The target is an S100-A1-like protein from Pantherophis guttatus: MPRQLERAMEIIINVFHQYSSKGGDKDKLSKKELKELLQKELGLETQKYPEGVDKIMRDLDQNGDGQVSFQEFVNLAVTVLITRNPSFSEET

The starting binder is a nanobody, numbered sequentially along its chain: QVQLVETGGGLVQPGGSLRLSCAASGFPFFLFGVGWARQVPGKGLEWVSYINPQGTARYQDSVKGRFTISRDNAKSTVYLQMNSLKPEDTAVYYCATRYIRLRTLERYYSWGQGTQVTVSS

Computed backbone of the complex, before any changes:
């Protein structure tokens, strides 16, 4: 069995592929797939804030193709992790 | 471009109330926390309150029980309800955010231009 951190990383990969494999490019997330992932796996209220996901896509999508690579998804996931955890959120 | 715009300041008597608003744009607001700080005349800048993306609030001891921070993610807006105001609360109030650019994971600060709150008889 992989070490604890390796297992956590495998879970992240598996969650990504659960949504990216639903259609289109099986190795990237469409905007629709990203919305579903964020709502179901992170509890973000993406249906209430449709412009919020558009801003996420604008900030993430390096080549403008409307899709999110695994690396881009990891950046978003790390951002959510940091901003939700008090021990990593610095007050200013 | 990231912008924060404060409104709602003014002149109020001791014991009065004001509600400050901070309108945010140019970033995915619902992912990030927002704070209020104040610049007291002749003194340094001090933090007042902070609200994280999930709505959990923190307060400086001197304002606990009197001030309430809240957020409306649909409007990309943070509020500071200030009750039982004292002359010591007189300051320019700024909202601020430390956001992360998702593409690079670099952290940035953004501050509004501030709104004046004056508490005097």
């Amino acid at each position: 069995m992989p070490r604890q951190l390796e297992r956590a990383m495998e879970i992240i990969i598996n969650v990504f592929h659960q949504y990216s494999s639903k259609g289109g490019d099986k190795d990237k997330l469409s905007k629709k797939e990203l919305k579903e992932l964020l709502q179901k796996e992170l509890g973000l209220e993406t249906q209430k804030y449709p412009e919020g996901v558009d801003k996420i896509m604008r900030d993430l999508d390096q080549n403008g193709d409307g899709q999110v690579s695994f690396q881009e998804f990891v950046n978003l996931a790390v951002t959510v992790l940091i901003t939700r955890n008090p021990s990593f959120s610095e007050e200013t | 471009q990231v912008q924060l715009v404060e409104t709602g300041g003014g002149l109020v008597q001791p014991g009065g109330s004001l509600r400050l608003s901070c309108a945010a744009s140019g970033f995915p607001f619902f992912l990030f926390g927002v704070g209020w700080a104040r610049q007291v005349p002749g003194k340094g800048l001090e933090w007042v309150s902070y609200i994280n993306p999930q709505g959990t609030a923190r307060y400086q001891d001197s304002v606990k029980g009197r001030f309430t921070i809240s957020r409306d993610n649909a409007k990309s807006t943070v509020y500071l309800q200030m009750n039982s105001l004292k002359p010591e609360d007189t300051a320019v109030y700024y909202c601020a955010t430390r956001y992360i650019r998702l593409r690079t994971l670099e952290r940035y600060y953004s501050w509004g231009q501030g709104t004046q709150v004056t508490v005097s008889s």

The site is largely helical, with hydrophobic target residues such as I56, L60 and L76 bordered by polar and charged ones. All structures and binding effects here are model predictions, and experiments might show otherwise. Each mutant is compared with the reference, the best design so far.

## Y99E and R107P

In CDR3, Y99 has no steady partner and R107 grazes target I82 and F88. What do Y99E and R107P do?

The mutant is a far poorer predicted binder, with no reliable pose. Since neither original residue makes much contact, the mutations may disturb the loop's shape.

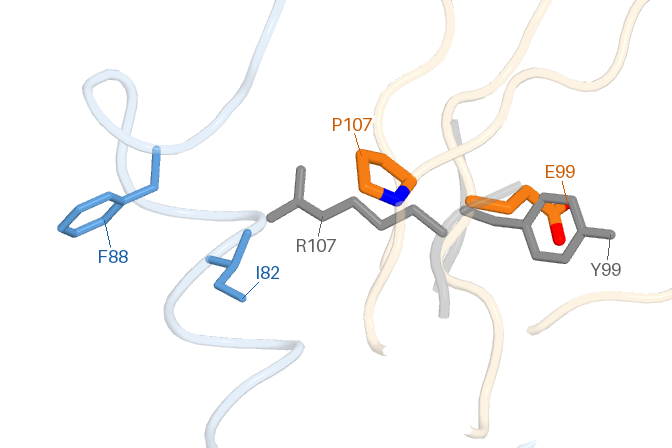
R107P and Y99E, overlaid on the reference pose near target I82 and F88, with old side chains gray, new ones orange and target residues blue. Here and below, any dashes link polar atoms that lie close in one sampled model; the discussion ignores those that don't recur across predictions.

## P28V, F32Y and P53D

In CDR1, P28 rests on target K55 and I56, and F32 on T79 and T83; CDR2's P53 skims T83. How do P28V, F32Y and P53D fare?

The modelled interaction gets stronger, and this mutant becomes the reference. V28 adds target G52, Y32 keeps both threonines, and D53 forms a salt bridge with target R84. These and gains nearby apparently outweigh salt bridges lost by binder R58, R98 and R101.

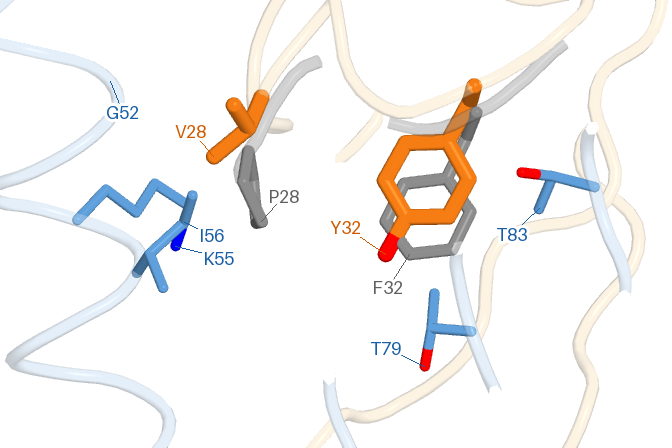
P28V and F32Y beside target G52, K55, I56, T79 and T83.

## R58D, L102Y and R103W

CDR2's R58 touches target P86. In CDR3, L102 nestles among target I56, D59, L60, L76 and T79, while R103 contacts D59 and L60 and hydrogen-bonds to Q62 and N75. What follows from R58D, L102Y and R103W?

The combination is expected to reduce affinity. Y102 keeps its packing and hydrogen-bonds to target D59, but D58 loses contact and W103 retains only D59. Losing both backbone hydrogen bonds to target N75 may contribute.

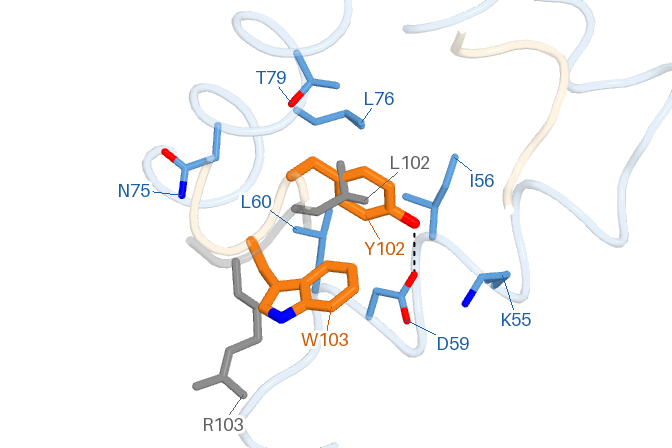
L102Y and R103W near target I56, D59, L60, N75, L76 and T79.

## D53Q, Q54W and R98T

CDR2's D53 and Q54 lean on target R84, while Q54 and CDR3's R98 hydrogen-bond to the target backbone at G43 and F88, respectively. What about D53Q, Q54W and R98T?

The mutant underperforms badly in silico and finds no dependable pose. Removing the charge facing target R84 along with two polar side chains' partners could explain this.

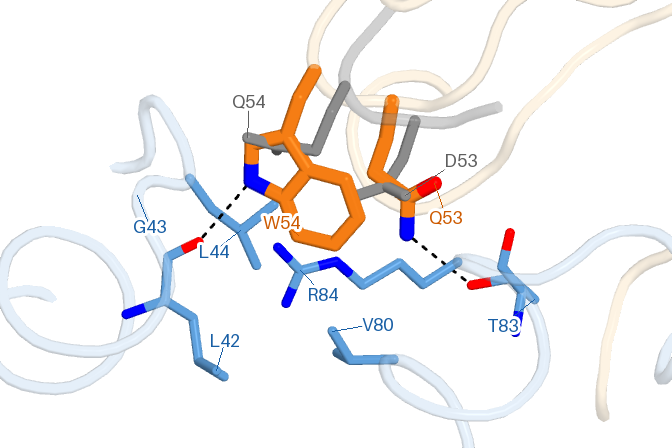
Q54W and D53Q near target G43, T83 and R84.

## Y32G

Y32 lies against target T79 and T83. What does Y32G do alone?

The modelled interaction gets much weaker. G32 hardly reaches target T83, and binder Y50, N52 and Q54 lose hydrogen bonds to the target backbone. The ring probably both covers the threonines and helps position CDR2.

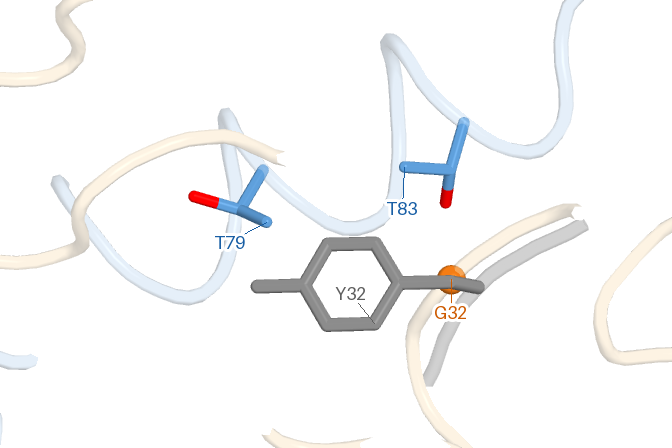
Y32G beside target T79 and T83.

## Y32N and R98Q

With Y32 on the target threonines and R98 bonded to target F88's backbone, how do Y32N and R98Q compare?

They are expected to reduce affinity sharply. N32 only brushes target T83, and Q98 only S89 and E90. Binder Y50 and N52 again lose their hydrogen bonds, suggesting that asparagine cannot replace the ring.

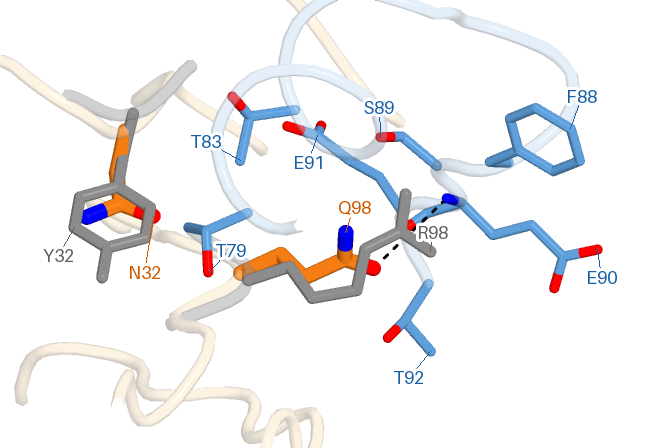
R98Q and Y32N near target T79, T83, F88, S89 and E90.

## G26K, L31F and L105W

In CDR1, G26 skims target K55, and L31 contacts I56 and L76 while its backbone bonds to T83. CDR3's L105 covers target N75 and V78. What do G26K, L31F and L105W bring?

This is a much poorer predicted binder, whose placement is uncertain. The larger rings may crowd the leucine sites, or lysine may repel target K55.

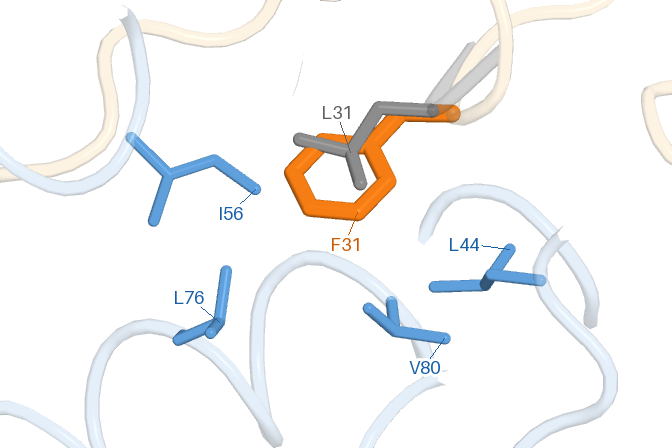
L31F among target L44, I56, L76 and V80.

## D53H, R103K and T104D

D53 pairs with target R84, R103 contacts D59, L60, Q62 and N75, and CDR3's T104 grazes N75. What happens with D53H, R103K and T104D?

The mutant underperforms by a wide margin in silico. H53 touches target R84 without a salt bridge, K103 keeps only its backbone bond to N75, and D104 has no steady partner. Losses in both loops probably add up.

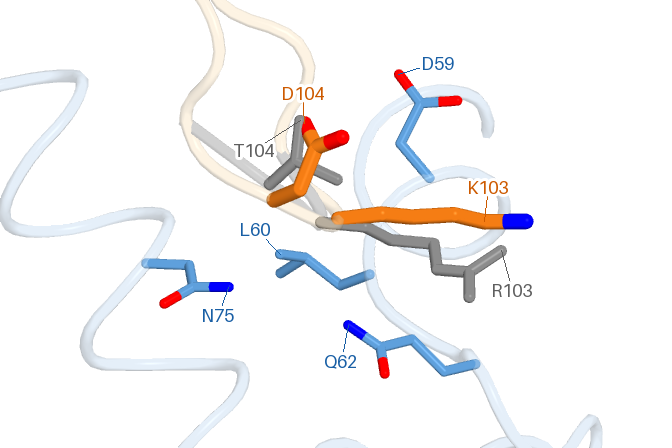
R103K and T104D near target D59, L60, Q62 and N75.

## L102F and Y109N

L102 occupies the patch around target I56, L60 and L76, and CDR3's Y109 touches target T92. How do L102F and Y109N fare?

The modelled interaction gets weaker. F102 keeps leucine's partners, N109 loses contact, and binder L31, Y50 and N52 give up interactions. Either extra bulk at 102 or the missing ring at 109 could be responsible.

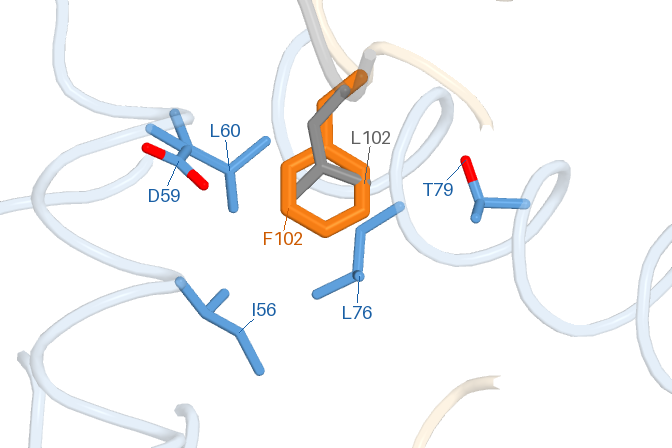
L102F among target I56, D59, L60, L76 and T79.

## G26L, L31N and L105Q

G26 lies near target K55, L31 on I56 and L76, and L105 on N75 and V78. What comes of G26L, L31N and L105Q?

They are expected to reduce affinity greatly, and no convincing pose emerges. Amides probably suit these greasy contacts poorly, although this mutant and the earlier one at these positions both also remove a flexible glycine.

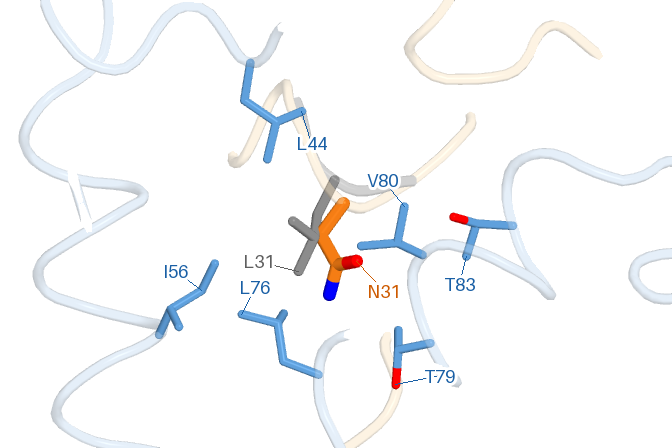
L31N near target L44, I56, L76 and T83.

## V28P

V28 touches target G52, K55 and I56. What does the reversion V28P do?

The mutant is a poorer predicted binder. P28 misses target G52, and framework residues N73 and A74 lose hydrogen bonds to target E45 and Y49. This isolates a benefit of valine, which perhaps seats CDR1 better than rigid proline.

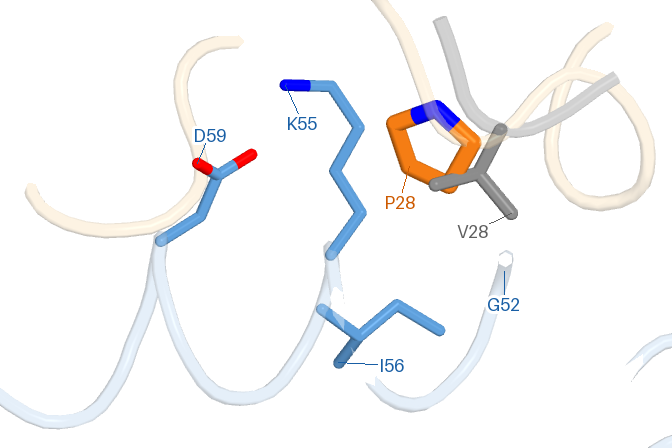
V28P beside target G52, K55, I56 and D59.

## Y32F, D53A and R98F

Y32 covers target T79 and T83, D53 pairs with R84, and R98 bonds to F88's backbone. What about Y32F, D53A and R98F?

The mutant underperforms in silico. F32 keeps both threonines, but A53 loses contact and F98 merely grazes target E91. The missing salt bridge is a plausible cause, though CDR1 also loses packing.

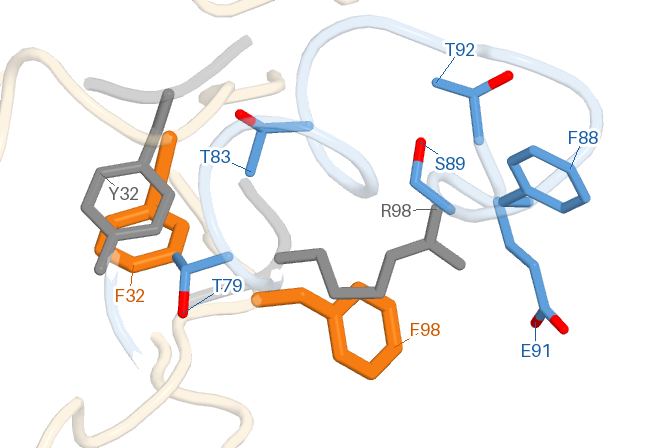
R98F and Y32F near target T79, T83, F88 and E91.

## Y109W

Y109 rests on target T92, the final residue. What does Y109W do?

It is expected to enhance affinity and is carried forward. W109 lies against target S89 and E90, while binder R98 loses its bond to F88. The broader ring probably covers the target's tail better.

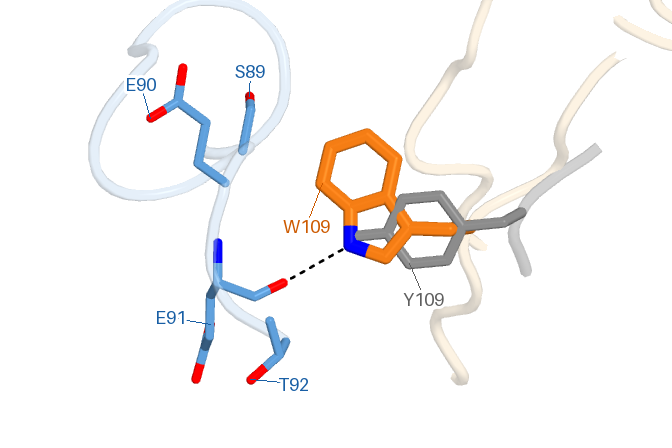
Y109W beside target S89, E90, E91 and T92.

## Y32W and R107K

Y32 spans target T79 and T83, while R107 now touches I82 and forms a salt bridge with E91. How do Y32W and R107K compare?

The modelled interaction gets far weaker. W32 keeps only target T79, K107 loses the salt bridge, and binder L102 loses target I56. Tryptophan may be too bulky here, but lysine's shorter reach could also matter.

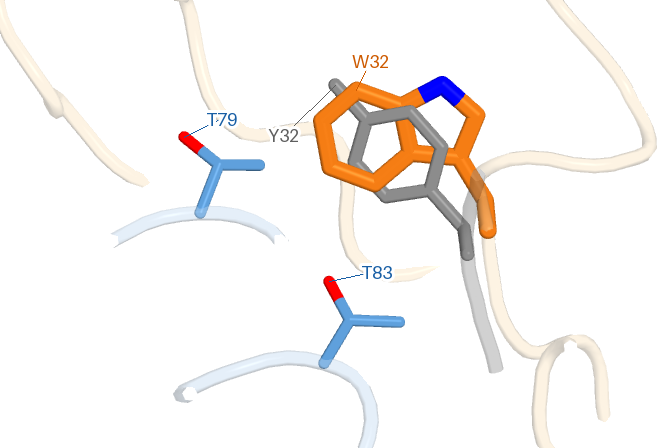
Y32W beside target T79 and T83.

## R58L and R98L

R58 touches target P86, and R98 now only brushes T83, S89, E91 and T92. What follows from R58L and R98L?

The mutant outperforms the reference in silico and replaces it. L58 keeps target P86, and L98 settles against S89. Compact nonpolar side chains may suit these spots better than arginines lacking salt bridges, though neither mutation is tested alone.

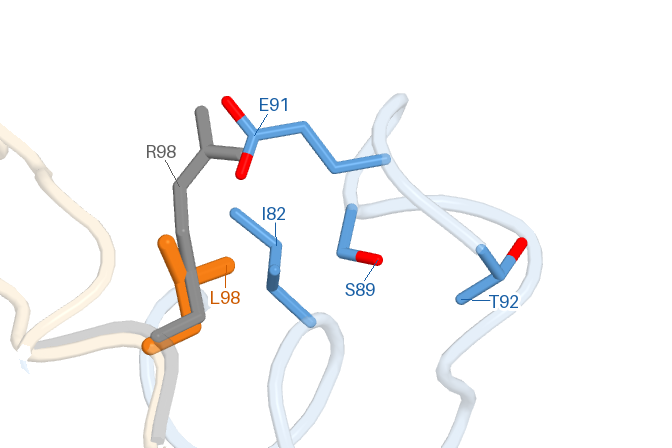
R98L near target I82, S89, E91 and T92.

## Y32R, N52M and R103K

Y32 covers the target threonines, CDR2's N52 hydrogen-bonds to target R84's backbone, and R103 contacts Q62 and N75. What do Y32R, N52M and R103K do?

The result is a far poorer predicted binder. R32 scarcely reaches the threonines, and M52 touches target R84 and P86 without the hydrogen bond. K103 keeps its partners, so the other two mutations are likelier causes.

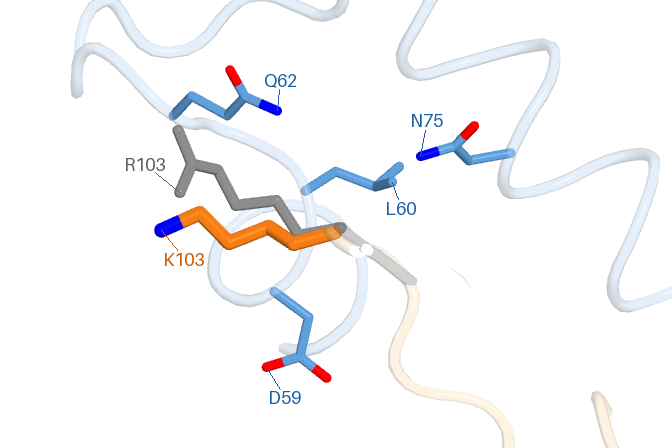
R103K near target D59, L60, Q62 and N75.

## What the target favors

The best design carries P28V, F32Y, P53D, R58L, R98L and Y109W. It has a confidently modelled interface and is a far better predicted binder than the start.

Its sequence is: QVQLVETGGGLVQPGGSLRLSCAASGFVFFLYGVGWARQVPGKGLEWVSYINDQGTALYQDSVKGRFTISRDNAKSTVYLQMNSLKPEDTAVYYCATLYIRLRTLERYWSWGQGTQVTVSS

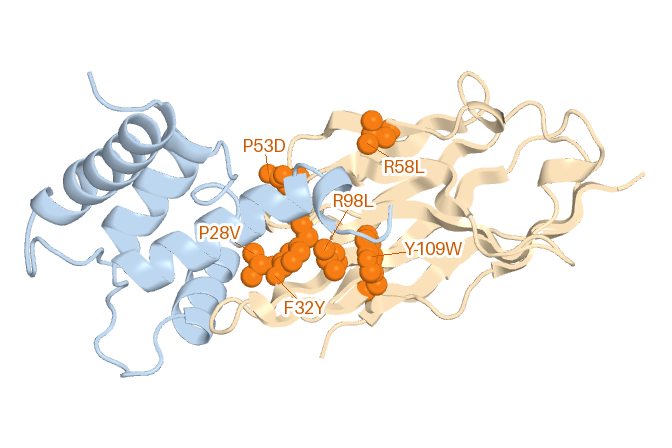
The final complex, with the target pale blue, the binder pale orange and side chains that differ from the start as orange spheres.

The predictions favor a hydrophobic center, with binder V28, F30, L31 and L102 covering the region around target I56 and L76, and I100 and L105 alongside. Binder Y32 suits target T79 and T83, where a six-membered ring keeps both contacts. Around target R84, they favor an acidic D53 and hydrogen bonding from Y50, N52 and Q54, while binder R103 reaches target Q62. Toward the target's tail, they favor W109 and, as a pair, L58 and L98.

The clearest things to avoid are glycine at binder position 32 and proline at 28. With less certainty, because the mutations come in groups, the predictions disfavor asparagine, arginine or tryptophan at 32, losing the charge at 53, and replacing the leucines at 31, 102 and 105.